# Nanobody design against an HTH marR-type domain-containing protein from Microbacteriaceae

Target sequence: MDFFDALVRYETDLWNAAATDLTRETGLGLGTLQALRVIARHSPASRVNELSRDLGITIGAASKFVDRLERDGMASRTPHPEDRRSSLIALTPAGEQARKDGEDSLARTLSRLIGDADVTAATAVLRALQMRLTVSDQGITA

Starting nanobody, numbered sequentially along the chain: QVQLQESGGGLVQAGGSLRLSCAASGNPRLRRIMGWYRQAPGKEREFVAAITKSGSPNYADSVKGRFTISRDNAKNTVYLQMNSLKPEDTAVYYCASGFGMYWGQGTQVTVSS

All structures and binding outcomes described here are computational predictions, not experimental measurements.

## 1. R32D/I33F

In the binder's CDR1, Arg32 forms a salt bridge with target Asp101, and Ile33 packs against target Ala94, Gln97 and Ala98. With both replaced, predicted binding is far weaker, and no reliable pose emerges. Aspartate would face a like charge and phenylalanine may crowd the helix, but the two effects cannot be separated.

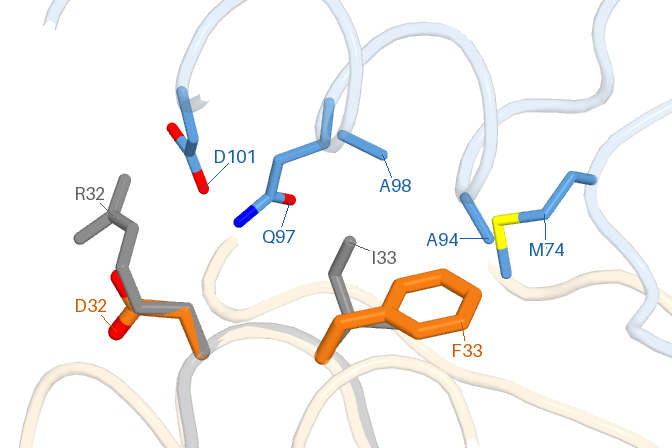
R32D/I33F overlaid on the incumbent's pose near target Ala94, Gln97, Ala98 and Asp101, with old side chains gray, new ones orange and target residues blue. The close-ups each come from a single predicted structure, whose polar contacts are dashed; the text goes by what most predictions agree on, which may be fewer bonds.

## 2. S56H/P57S/N58F

In CDR2, Ser56 and Pro57 graze target Pro93, while Asn58 hydrogen-bonds to the backbone of target Gly73 and Ala94 and packs against Thr92 and Pro93. Predicted affinity decreases sharply, leaving the binder's placement uncertain. Phenylalanine cannot make the amide's hydrogen bonds, which may explain part of the loss.

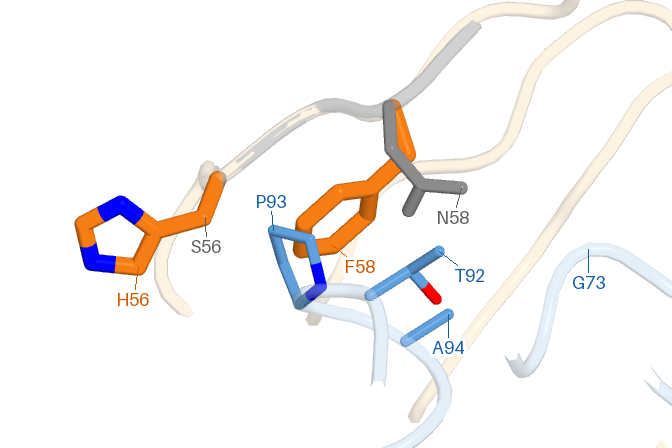
S56H and N58F overlaid on the incumbent's pose beside target Gly73, Thr92, Pro93 and Ala94.

## 3. R32K/P57A/M101R

These edits alter the bridge to target Asp101, the light touch on Pro93 and CDR3's Met101, which rests on target Thr23 and Gly27. Predicted affinity is essentially unchanged, so the starting design remains the incumbent. Lys32 keeps the bridge and Ala57 the light touch. Arg101 preserves the packing and adds a hydrogen bond to the Gly27 backbone, without net gain for the set.

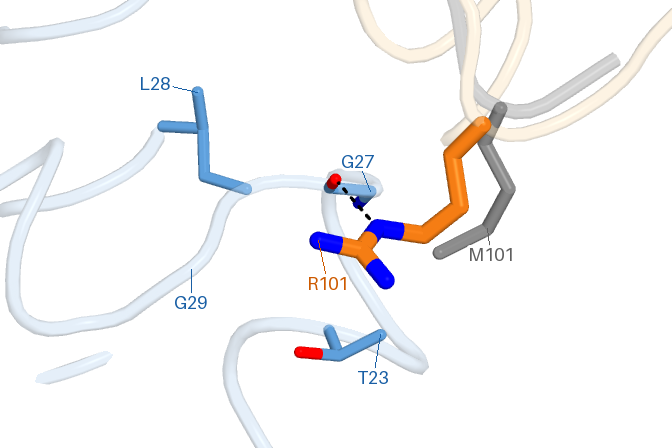
M101R beside target Thr23, Gly27, Leu28 and Gly29.

## 4. R29K/G98I

The binder's Arg29 lies near the like charge of target Arg108, and its Gly98 brushes target Thr26 and Gly27. The pair is computed to be strongly unfavorable, with no dependable pose. Since lysine preserves the charge, the bulk added at position 98 is the likelier cause.

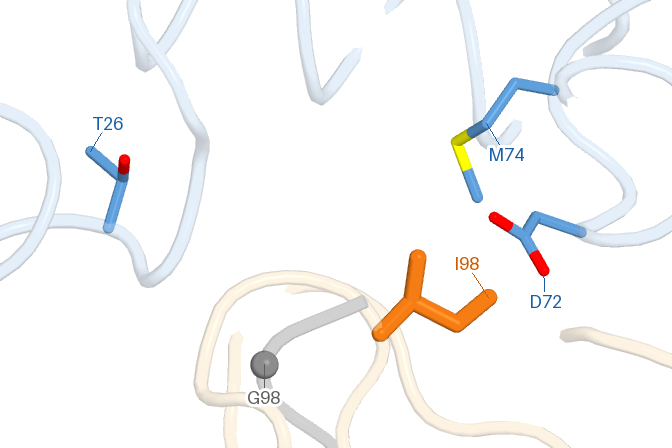
G98I overlaid on the incumbent's pose near target Thr26, Asp72 and Met74.

## 5. K53V/G98L

Binder Lys53 only skims target Gln97, as Gly98 does Thr26 and Gly27. Predicted binding is again much weaker, and the complex is poorly defined. The shared loss of glycine suggests that CDR3 needs its small size or backbone freedom, although K53V may contribute.

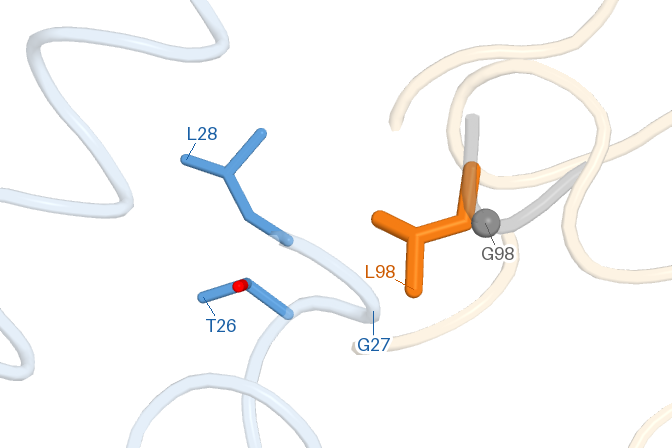
G98L overlaid on the incumbent's pose beside target Thr26, Gly27 and Leu28.

## 6. R32S/N58P

This design replaces the binder's arginine that pairs with target Asp101 and its asparagine that bonds to the Gly73 and Ala94 backbone. Predicted affinity is far lower, and no convincing arrangement is found. Proline lacks the side-chain amide and could distort the strand, while serine gives up the charge.

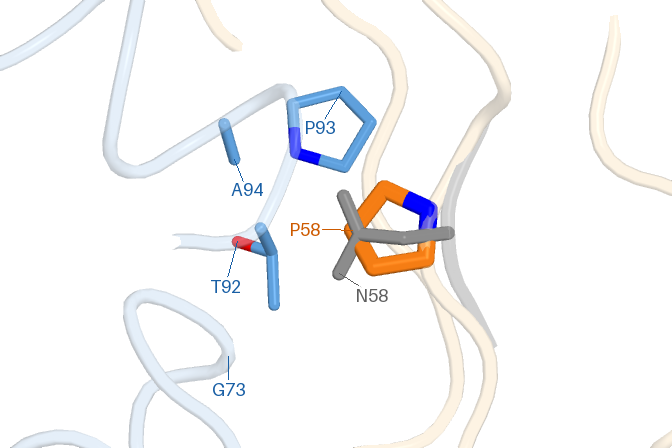
N58P overlaid on the incumbent's pose beside target Gly73, Thr92, Pro93 and Ala94.

## 7. G100L

Gly100 in CDR3 has no persistent contact with the target. With leucine there, predicted affinity increases, and this design becomes the incumbent. Leu100 packs against target Asp72, already contacted by framework Tyr37 and Phe47 in the starting design. The gain probably comes from burying more surface beside that patch.

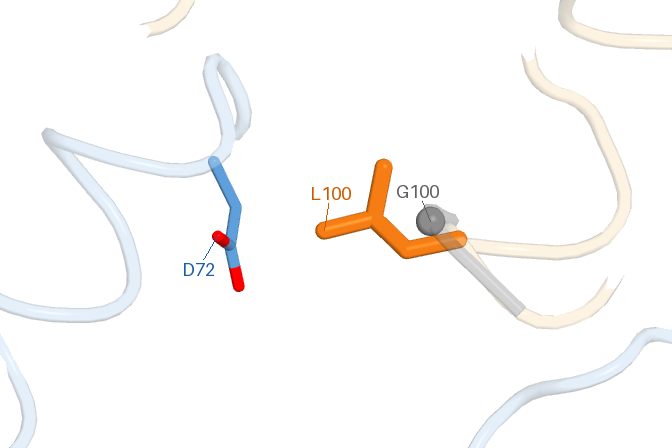
G100L beside target Asp72.

## 8. L30I/R32E/P57D

Binder Leu30 packs on target Thr26, Arg32 pairs with Asp101, and Pro57 sits at the edge of Pro93. The combination is computed to be highly unfavorable and yields no trustworthy pose. As in design 1, an acid at position 32 may be repelled by target Asp101, though the other edits could also matter.

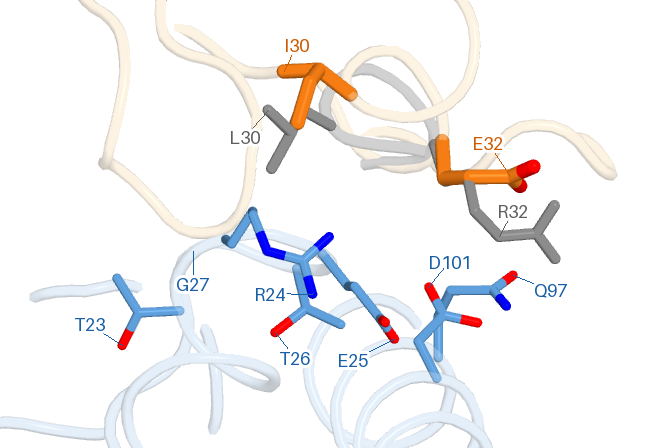
L30I and R32E overlaid on the incumbent's pose near target Thr26, Gln97 and Asp101.

## 9. I33V

The binder's Ile33, which spans target Ala94, Gln97 and Ala98, is shortened by one carbon. Predicted binding stays about level, and the edit is set aside. Val33 reaches only Ala94 and Gln97, and binder Phe99 loses contact with target Gly27. Both lost contacts appear dispensable.

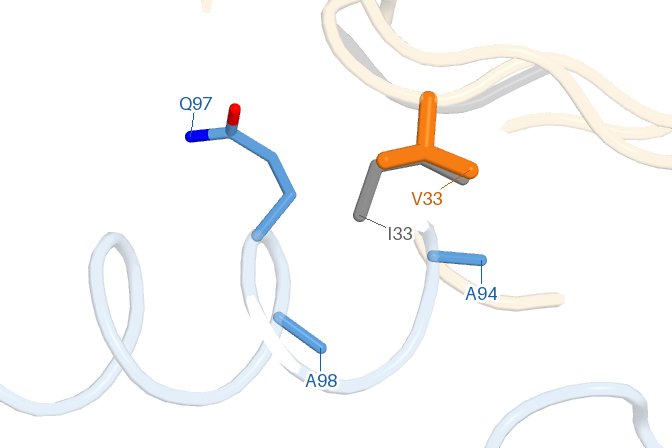
I33V beside target Ala94, Gln97 and Ala98.

## 10. N58R/G98T

Binder Asn58 holds the backbone of target Gly73 and Ala94, while Gly98 lies lightly against Thr26 and Gly27. Predicted affinity decreases steeply, and the pose is unresolved. Arginine may be too long to reproduce asparagine's bonds, and even threonine may be too large at position 98.

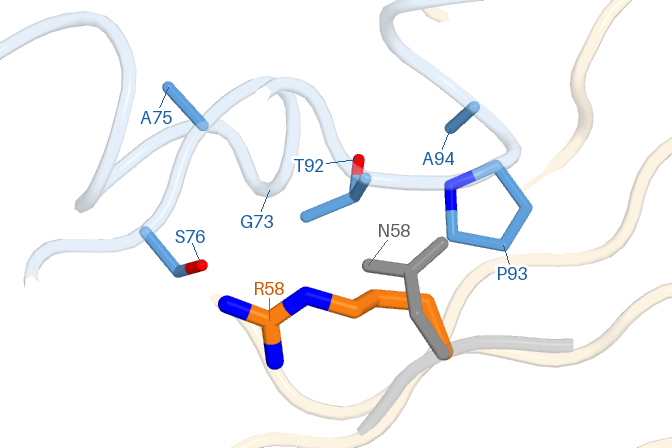
N58R overlaid on the incumbent's pose near target Gly73, Thr92, Pro93 and Ala94.

## 11. F99Y/M101R

In CDR3, Phe99 nestles among target Thr26, Gly27, Leu28, Met74 and Ala98, and Met101 covers Thr23 and Gly27. Predicted binding is stronger, and both edits pass into the incumbent. Tyr99 retains the ring's contacts, while Arg101 keeps its packing and hydrogen-bonds to the Gly27 backbone. That bond may help, but it also formed in design 3 without overall benefit, so neither edit can take sole credit.

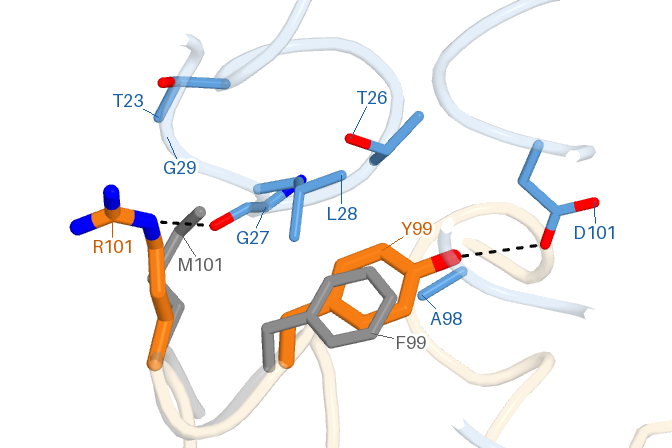
F99Y and M101R near target Thr23, Thr26, Gly27, Leu28, Ala98 and Asp101.

## 12. R32S

Here the binder's Arg32, which packs and pairs with target Asp101, is changed alone. Predicted affinity is lower, and the incumbent stands. Ser32 hydrogen-bonds to Asp101, and binder Arg101 no longer packs on target Gly27. In this background, the neutral bond apparently fails to make up for the lost contacts.

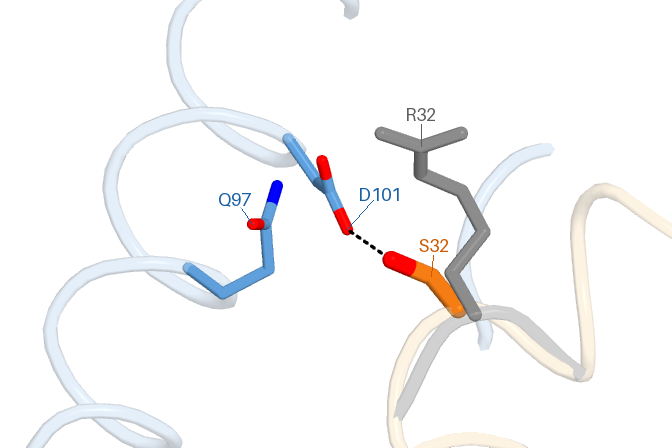
R32S beside target Gln97 and Asp101.

## 13. R31I/I33V

Binder Arg31 makes no lasting target contact, whereas Ile33 meets target Ala94, Gln97 and Ala98. There is no appreciable change in predicted affinity, and neither edit is kept. Ile31 also stays clear of the target, and Val33 again gives up Ala98. The packing of binder Arg32 on Asp101 and of Thr52 on Gln97 lapses too, at little apparent cost.

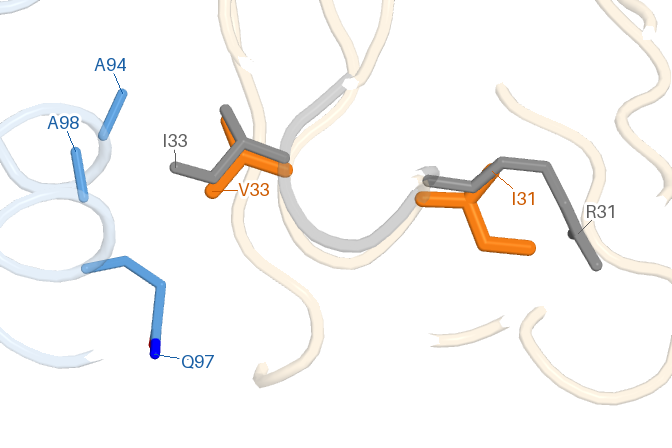
R31I and I33V near target Ala94, Gln97 and Ala98.

## 14. I33V/G98Y

The same trimming of Ile33 on the target's Ala94–Ala98 stretch accompanies a large ring in place of binder Gly98, next to target Thr26 and Gly27. Predicted binding is far weaker. Tyr98 nevertheless hydrogen-bonds to the backbone of target Thr23, Arg24 and Gly27 and packs on Glu25, Thr26 and Gly27.

Meanwhile, binder Leu30, Thr52 and Arg101 lose their packing on target Thr26, Gln97 and Thr23, respectively. Because I33V was tolerated in designs 9 and 13, the tyrosine is the probable cause, gaining its contacts at the expense of the wider fit.

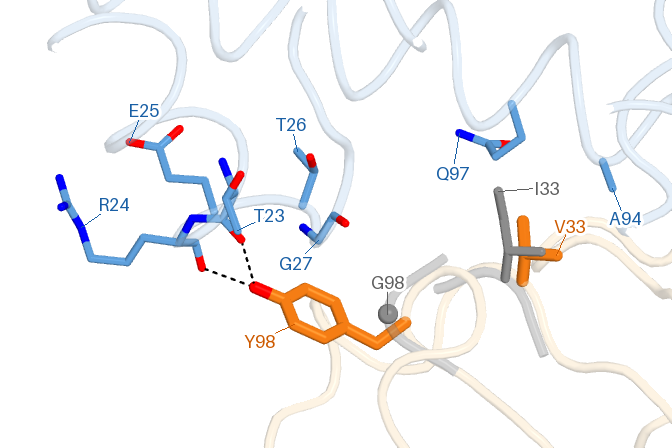
I33V and G98Y with target Thr23 through Gly27, Ala94 and Gln97.

## 15. R29K/R32Y/N58Q

In the incumbent, Arg29 grazes target Glu25, Arg32 bridges to Asp101, and Asn58 hydrogen-bonds to target Thr92 as well as the Gly73 and Ala94 backbone. Predicted affinity is much lower, with no credible pose. Glutamine's extra carbon may misplace the amide, but the simultaneous loss of the salt bridge prevents a firm assignment.

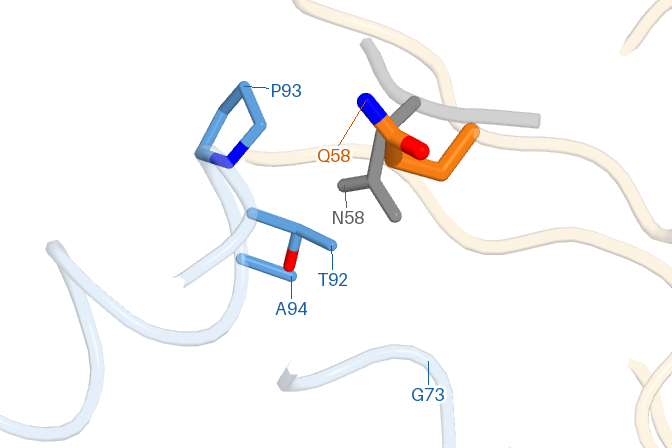
N58Q overlaid on the incumbent's pose beside target Gly73, Thr92, Pro93 and Ala94.

## 16. R32S/I33V/S54D

Binder Arg32 pairs with target Asp101, Ile33 packs on Ala94, Gln97 and Ala98, and Ser54 in CDR2 has no stable contact. Together the edits are computed to be favorable, and all three are adopted. Ser32 hydrogen-bonds to Asp101, Val33 packs on Ala94 and Gln97, and Asp54 stays off the target.

These contacts do not explain the gain, since R32S alone was detrimental and I33V neutral. The two smaller side chains may fit better together, or Asp54 may act indirectly.

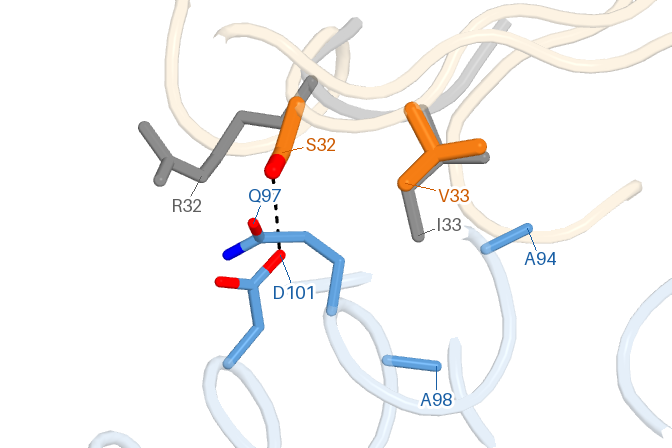
R32S and I33V beside target Ala94, Gln97, Ala98 and Asp101.

## The resulting design and the target's preferences

The best design overall is design 16, which carries R32S/I33V/S54D/F99Y/G100L/M101R. Its interface is modelled with confidence, and its predicted binding is far stronger than that of the starting nanobody.

Final sequence: QVQLQESGGGLVQAGGSLRLSCAASGNPRLRSVMGWYRQAPGKEREFVAAITKDGSPNYADSVKGRFTISRDNAKNTVYLQMNSLKPEDTAVYYCASGYLRYWGQGTQVTVSS

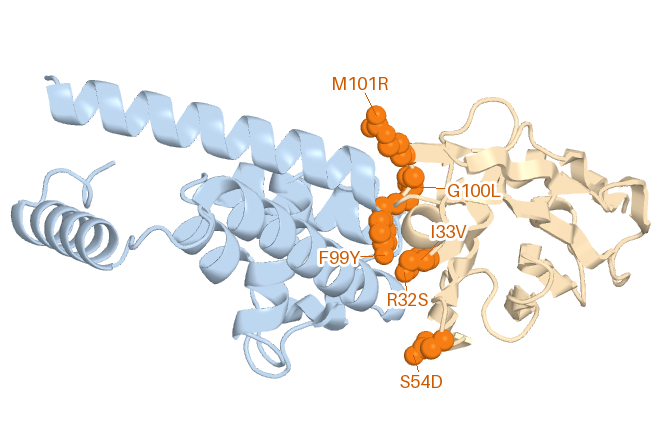
The final complex, with the target pale blue, the binder pale orange and side chains differing from the start shown as orange spheres.

In CDR3, the predictions favor an aromatic ring at position 99 against target Thr26, Leu28, Met74 and Ala98. In the final model, this tyrosine also hydrogen-bonds to target Asp101 and the Ala98 backbone. They favor leucine at 100, joining framework Tyr37 and Phe47 around target Asp72, and a long side chain such as arginine at 101, lying over target Thr23 and Gly27.

In CDR1, the preferred pattern is Leu30 on target Thr26, isoleucine or valine at 33 against Ala94 and Gln97, and a partner for Asp101 at 32. Arginine or lysine can supply that partner, whereas serine is favored only alongside Val33 and Asp54. In CDR2, Thr52 and Ser56 cover target Pro93, and Asn58 secures the Gly73 and Ala94 backbone.

The predictions argue against an acid at binder position 32, any replacement of Asn58 and added bulk at Gly98. Every design with such an edit has far weaker predicted binding, although none of these edits was tested alone.